Scientist: The target is a bacterial HicB-like antitoxin of toxin-antitoxin system domain-containing protein.

Target sequence: MLPFEVHLFYSEEDEGFIATVHELAGCSAFGKTAEEALKEVEVAAKLWIQAAKKEKREIPEPIMSKKFSGKFALRMPKELHRELERESKEQGVSLNQWILFKLAYEKPIPIFKKRRAA

Starting binder sequence: SLKEDKEALDLVLSFIMLGSEFEDNPELVQDLMSLLRMGMEKYSHSKAYKIYKKYEKEAKKEMKKTKTKRRKYFAFMHMLRRIAQDVQKEIKKQ

The predicted pose of the binder on its target:
């Protein structure tokens, strides 16, 4: 059993189950039953990893076992940086606190949506 | 030969990676099928080629039955995975 996160859902359009390995791009499988889809996605993941190694591609770390420091470097357009700095001073908080507020308060809007066969 | 079977396996694994980037669109799947056929002809006398032809026939049948582009894509990917598994087994016998 692979340590990756597996998402499983029923597709009315395809009349069956689709299992996807979250960390592995394009690693998905179909089955008429949930059990079939899960078995096939495990095969898919093993072969995906084999192919990636052969092509010397980096294999993503399983997200559930990944350790997070809570620190990272963010790059942004200069104009946005200036605006956030201005807003944070207006609100009386640090730039970091202001960015955290915006991220934690606002609902995510799905604006980066690939056209998928649904 | 063993060398040909190993090279055929490498080709199939390459198509698994390539195919993972094309989850939809039956036109793209047919192009990928054609490219795979061209690449596999180099190994036409190998056991890997017999394995490939078996699963190609099965995949074509499944693709004719399926109603959606996504189901056709999964039929293609399933074919590649079965070829890889069986060619790997054949290589281990040698």

All structures here, and all verdicts on whether binding rises, falls or holds steady, are computed rather than measured.

Is Q88I predicted to strengthen the binder's hold on the target?

Colleague: No, predicted binding stays roughly where it was. Gln88, on the binder's fourth helix, hydrogen bonds to the target's Gln50, while isoleucine only grazes that residue and Leu47. The bond seems dispensable. The starting design remains the reference, the best so far.

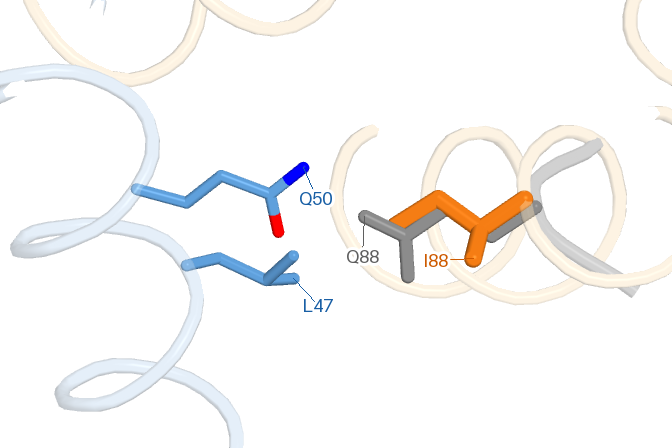
Q88I beside the target's Leu47 and Gln50, with the old side chain gray, the new one orange and target residues blue. Each close-up shows one of several predicted models, with close polar atoms joined by dashes; the text counts only contacts that most of the models share.

Scientist: Is the binder expected to be worse after F74L?

Colleague: No, it should bind about the same. Phe74, in the fourth helix, lies against the target's Ile18, Ser28, Ala29 and Phe30. Leucine loses Ile18 but keeps the others, perhaps enough hydrophobic coverage here. Phenylalanine stays.

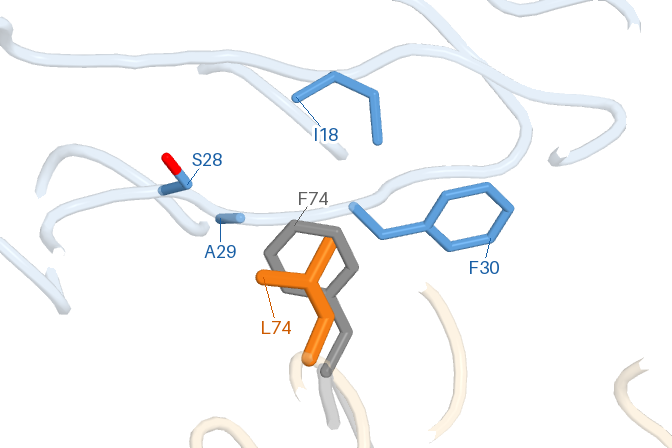
F74L with the target's Ile18, Ser28, Ala29 and Phe30.

Scientist: Tell me whether Y73W looks favourable or unfavourable for binding.

Colleague: Neither; the prediction is neutral. Next door to Phe74, the binder's Tyr73 just brushes the target's Gly26. The larger tryptophan rests against Gly26 and Ser28, but that extra contact brings no evident gain, and it isn't kept.

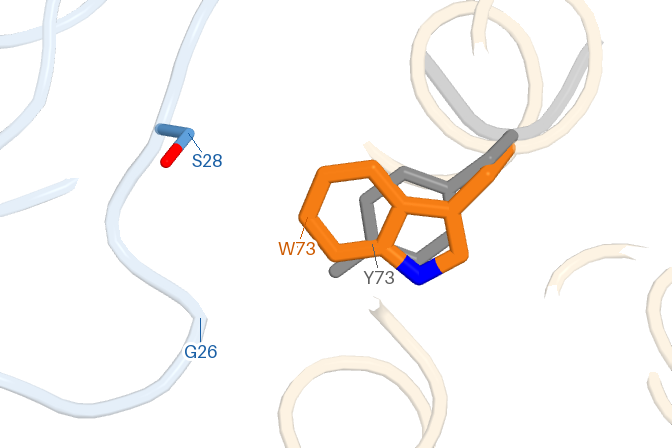
Y73W near the target's Gly26 and Ser28.

Scientist: Would E23R help or hurt the modelled interaction?

Colleague: It would help. Glu23, in a binder loop, hardly reaches the target's Gly26 and Ser28, whereas arginine settles against Gly26. Its longer side chain may fit better, or the charge reversal may matter, although no salt bridge appears. The binder's His78 loses a hydrogen bond to the target's Glu40, yet this design becomes the reference.

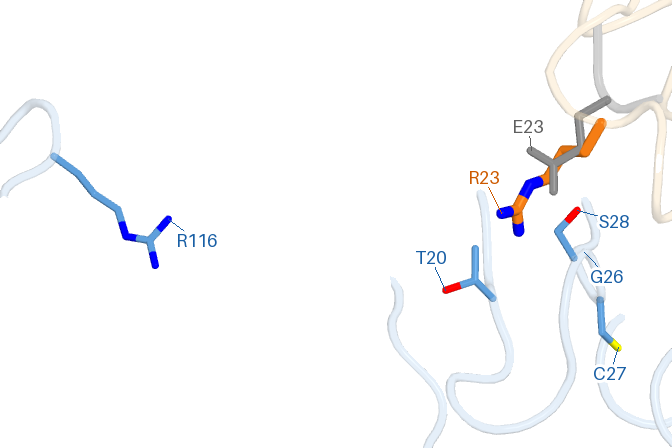
E23R among the target's Thr20, Gly26, Cys27, Ser28 and Arg116.

Scientist: Do R81H, R82L and Q88R together tighten the binder's grip?

Colleague: No, predicted binding gets weaker. In the fourth helix, Arg81 and Arg82 both form salt bridges with the target's Glu40, and both bridges disappear, along with Arg81's hydrogen bond to the target's Ser28 backbone. Arg88 preserves the bond to Gln50, and the binder's His78 regains its bond to Glu40. Losing the charge pairing is a plausible cause, but the mutations come together, and none is kept.

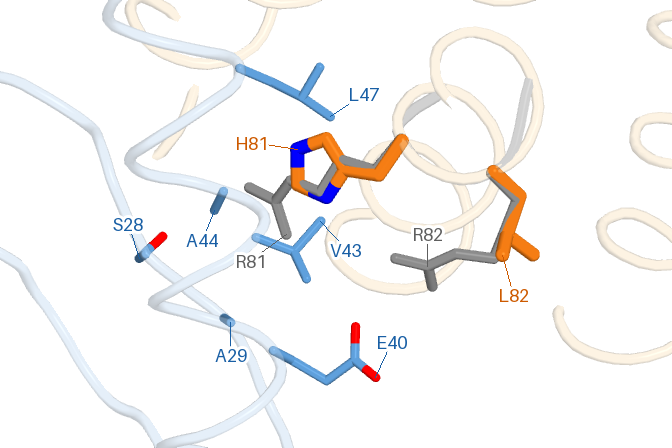
R81H and R82L with the target's Ser28, Ala29, Glu40, Val43, Ala44 and Leu47.

Scientist: Is a design with L13I, I16V and S20Q worse than the reference?

Colleague: Yes, it is predicted to bind far worse. In the reference, these first-helix residues meet the target closely: Leu13 at Gln50 and Ala51, Ile16 at Leu47, and Ser20 at Gly26. The mutant can't be placed reliably, so its contacts are unknown. Glutamine might crowd Gly26, or the beta-branched replacements might fit the helix poorly. All are discarded.

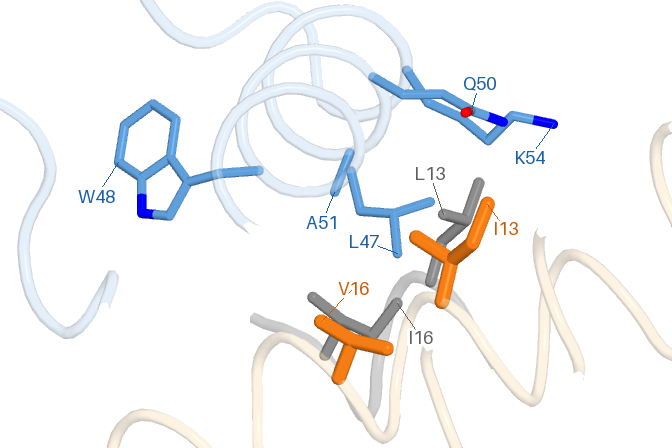
L13I and I16V with the target's Leu47, Trp48, Gln50, Ala51 and Lys54.

Scientist: Is R81H alone favourable or unfavourable?

Colleague: Neither; it looks neutral in the prediction. Histidine gives up the links to the target's Ser28 and Glu40 but still lies against Val43, Ala44 and Leu47. The binder's Arg82 remains available to Glu40, which suggests the earlier decline needed R82L or Q88R, possibly in combination with R81H. The reference keeps Arg81.

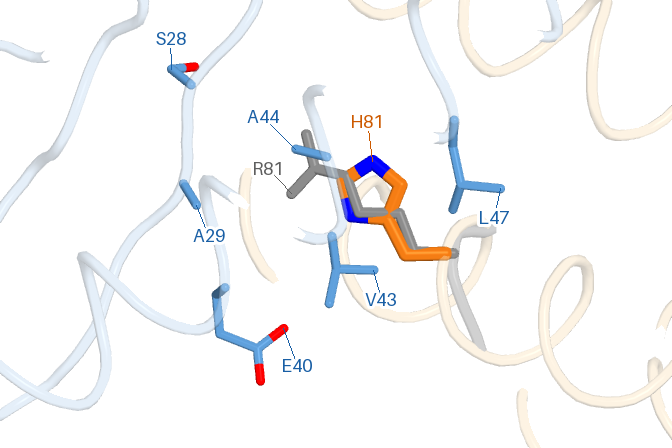
R81H with the target's Ser28, Ala29, Glu40, Val43, Ala44 and Leu47.

Scientist: Would R71L be expected to help or hurt?

Colleague: Neither, really. Arg71, early in the fourth helix, hydrogen bonds to the target's Asp14 backbone but sits near the like-charged Lys32. Leucine removes both the bond and the possible repulsion while still touching Asp14 and Phe30. Those effects may cancel, and the reference is unchanged.

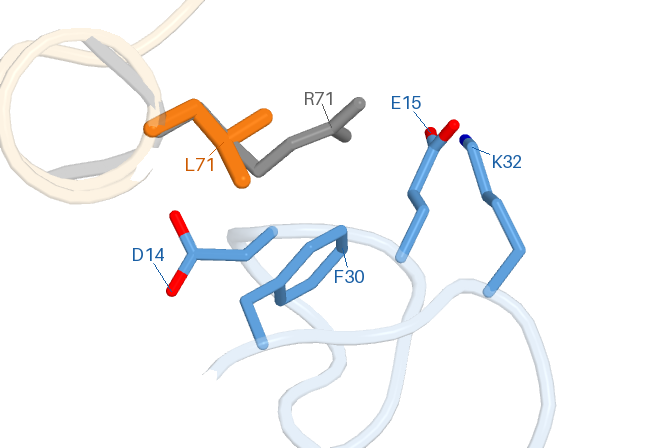
R71L with the target's Asp14, Glu15, Phe30 and Lys32.

Scientist: With Arg23 now in the binder, does F74L strengthen its hold?

Colleague: No, this time predicted binding gets weaker. Leucine touches the same target residues as phenylalanine, but the binder's Arg70 loses packing against the target's Asp14, and Arg81 loses its bridge to Glu40. The smaller side chain may seat the helix differently, so its earlier tolerance seems to depend on context. Phe74 stays.

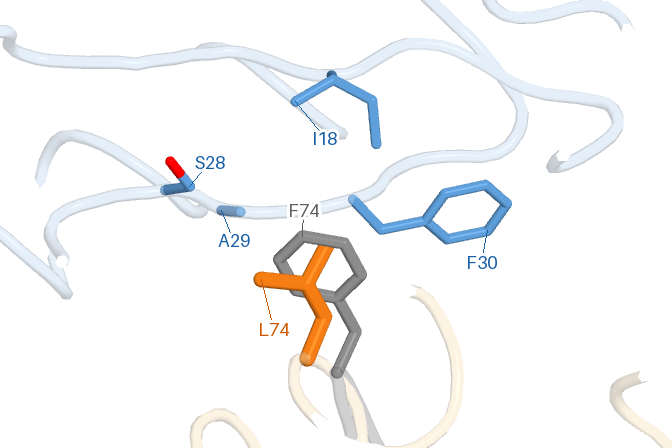
F74L against the target's Ile18, Ser28, Ala29 and Phe30.

Scientist: Is the binder worse after E21D?

Colleague: No, it is predicted to bind better. At this first-helix position, glutamate and aspartate both form a salt bridge with the target's Arg57, so the contacts don't explain the gain. Possibly the shorter side chain gives up less freedom on pairing. Asp21 joins Arg23 in the new reference.

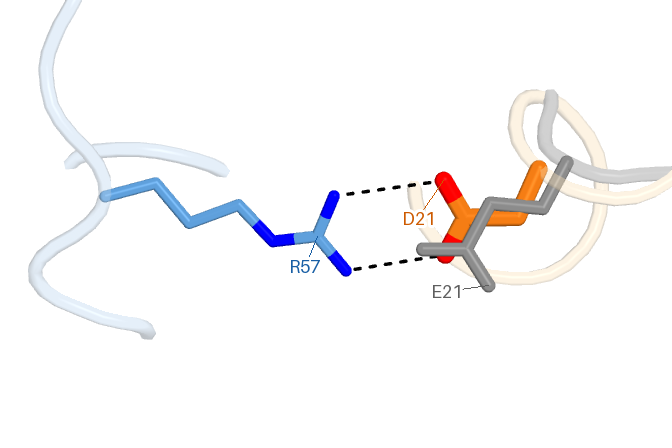
E21D beside the target's Arg57.

Scientist: Would you call S14N favourable or unfavourable?

Colleague: Unfavourable, by the prediction. The binder's Ser14, in the first helix, only skims the target's Glu55, while asparagine gains a hydrogen bond to Lys54. That doesn't account for the decline, though an exposed hydrogen bond often adds little because water competes for it. Serine is retained.

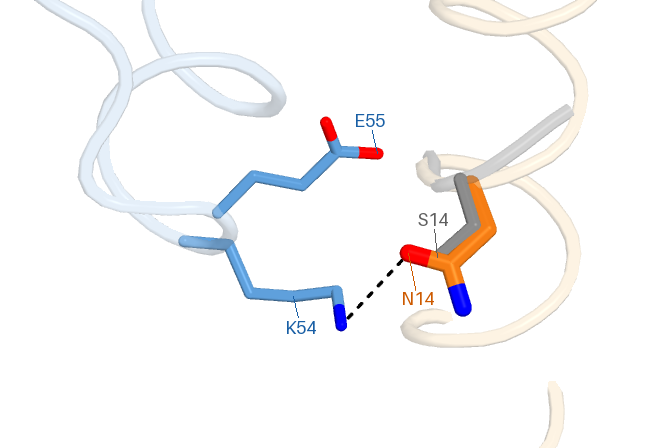
S14N near the target's Lys54 and Glu55.

Scientist: Would K69L help or hurt?

Colleague: Neither, according to the modelling. Position 69 lies at the start of the binder's fourth helix, and neither lysine nor leucine makes lasting contact with the target. The reference stays as it is.

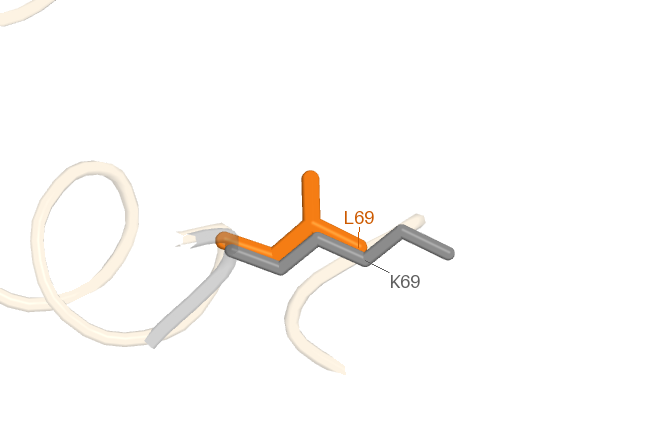
K69L, with no target residue close enough to draw.

Scientist: Does combining K6E, F22K and K69L strengthen binding?

Colleague: Yes, it is predicted to. None of these binder positions, 6 and 22 in the first helix or 69 in the fourth, steadily touches the target before or after, so contacts offer no explanation. Changes in the binder's stability or surface charge might contribute. K69L was neutral alone, but no single mutation can take the credit. All three enter the reference.

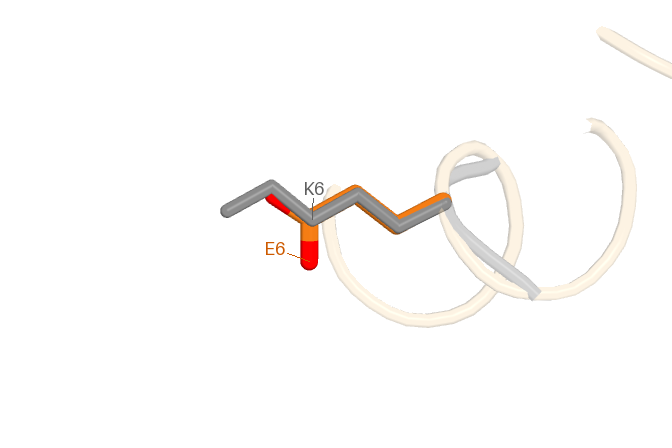
K6E, with no target residue near enough to show.

Scientist: Is the binder worse after D21N, R82M and A84Y?

Colleague: Yes, its predicted binding is worse. Asn21 loses the salt bridge to the target's Arg57, and Met82 loses the one to Glu40. Tyr84, in the fourth helix, touches the target's Leu47 as alanine did, while the binder's Gln88 loses its bond to Gln50. The missing charges are likely suspects, though tyrosine's bulk could also matter. The set is dropped.

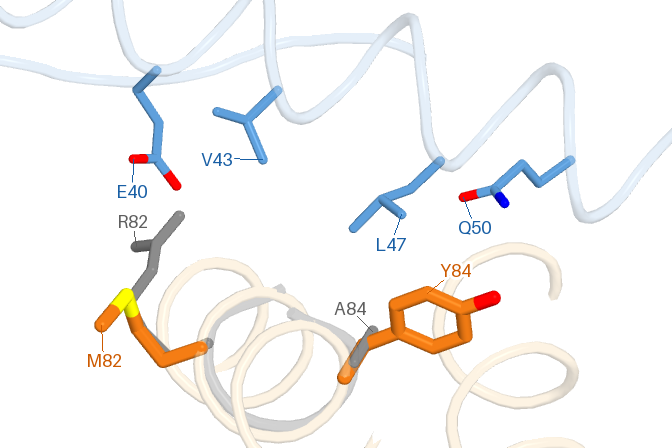
A84Y and R82M with the target's Glu40, Val43, Leu47 and Gln50.

Scientist: Is F74N favourable or unfavourable for binding?

Colleague: It is computed to be unfavourable. Asparagine keeps only Phe30 from the target patch that phenylalanine covers. The binder's Thr68 and Arg70 also lose hydrogen bonds to the target's Asp14 and Ser11, respectively, although Arg71 gains a salt bridge with Glu15. A small polar side chain probably suits this largely nonpolar patch poorly. Phe74 remains.

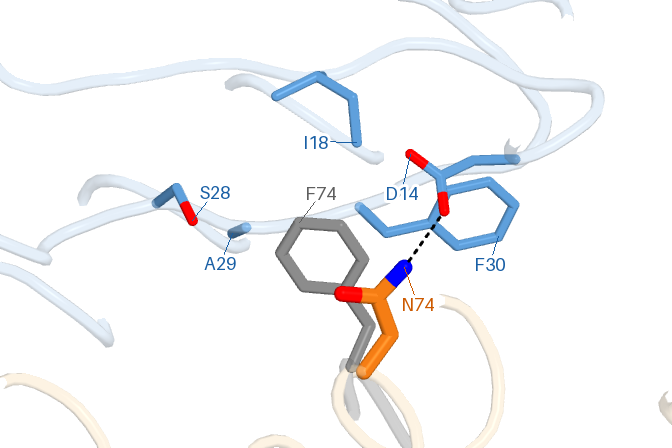
F74N with the target's Asp14, Ile18, Ser28, Ala29 and Phe30.

Scientist: Would R71L help or hurt on the current reference?

Colleague: Again neither, in the prediction. Leucine keeps contact with the target's Asp14 and Phe30, shedding the backbone hydrogen bond and the charge near Lys32. Arginine seems replaceable here, but it stays.

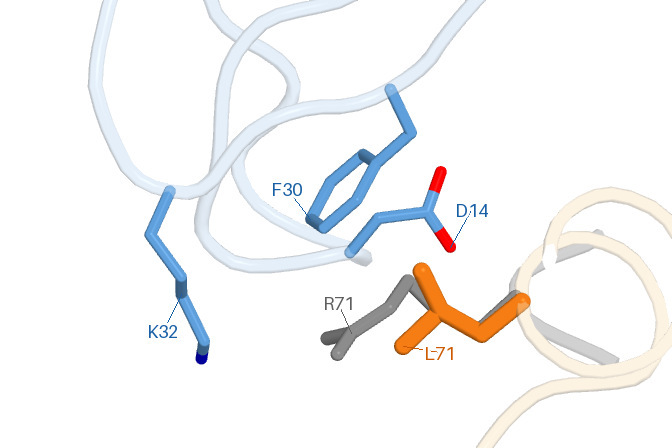
R71L beside the target's Asp14, Phe30 and Lys32.

Scientist: Does I16V by itself strengthen the binder's hold?

Colleague: No, predicted binding barely moves. Valine still meets the target's Leu47, and the binder's Leu13 picks up contact with Gln50. A smaller hydrophobic residue appears sufficient, so the earlier large drop probably involved L13I or S20Q. Ile16 is retained.

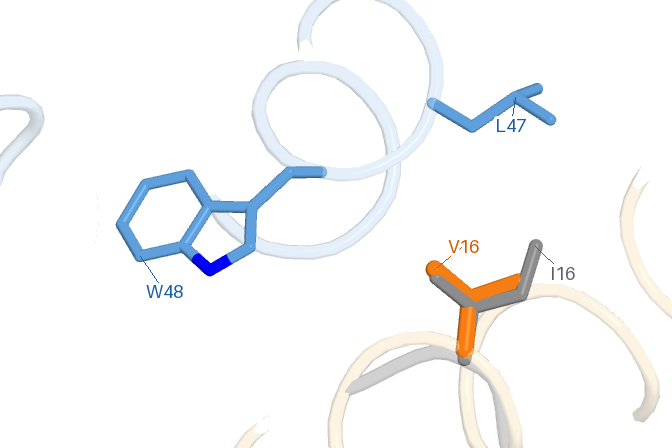
I16V with the target's Leu47 and Trp48.

Scientist: Is the binder worse after I16N, R23Q and Q88N?

Colleague: Yes, it is expected to bind worse. Asn16 only grazes the target's Leu47, Trp48 and Ala51, and Asn88 loses the bond to Gln50. Gln23 keeps contact with the target's Gly26 and adds a hydrogen bond to Ser28. Weaker hydrophobic packing at 16 is a plausible cause, as is losing Arg23, but these can't be separated. None is carried forward.

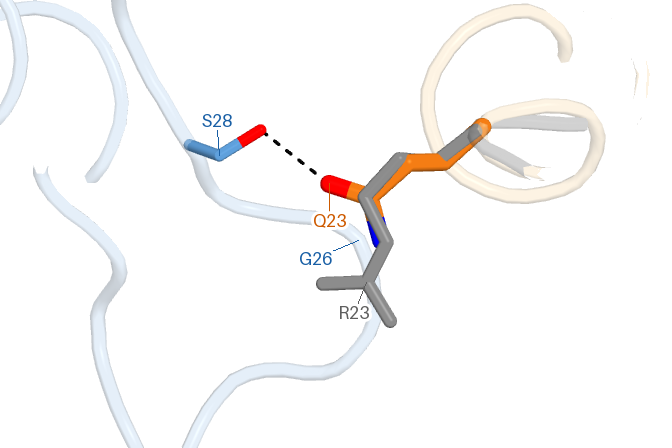
R23Q near the target's Gly26 and Ser28.

Scientist: Which design is best overall?

Colleague: The one carrying K6E, E21D, F22K, E23R and K69L. It is predicted to bind far better than the starting design, with a confidently modelled interface.

Final binder sequence: SLKEDEEALDLVLSFIMLGSDKRDNPELVQDLMSLLRMGMEKYSHSKAYKIYKKYEKEAKKEMKKTKTLRRKYFAFMHMLRRIAQDVQKEIKKQ

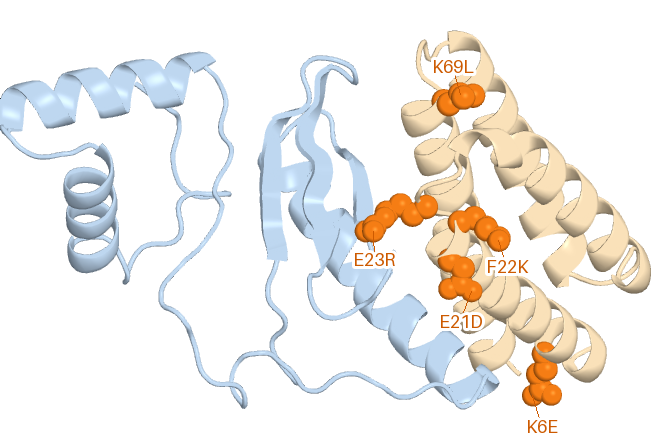
The final complex, with the target pale blue, the binder pale orange and side chains that differ from the start as orange spheres.

Scientist: What does this target want from a binder?

Colleague: The predictions favor hydrophobic packing from two helices, flanked by charge pairs. On the binder's first helix, Leu13 meets the target's Ala51, and Ile16, or a valine, meets Leu47. Met17, never varied, spans the target's Trp48, Ala51 and Ala52. On the fourth helix, phenylalanine is the most dependable choice at 74, covering the target's Ile18, Ser28, Ala29 and Phe30.

Around that core, they favor aspartate at binder position 21 for the target's Arg57, arginine at 23 against Gly26, and probably positive charge at 81 or 82 for Glu40. The binder's Thr68 and Arg70, also never varied, hold the target's Asp14. Positions 71, 73 and 88 tolerate the single mutations tried, and changes away from the interface can help too.

The predictions argue against asparagine at binder positions 14 and 74. Less certainly, since these occur only in combinations, they argue against a polar residue at 16, reshaping 13 and 20, and removing the charges facing the target's Arg57 and Glu40.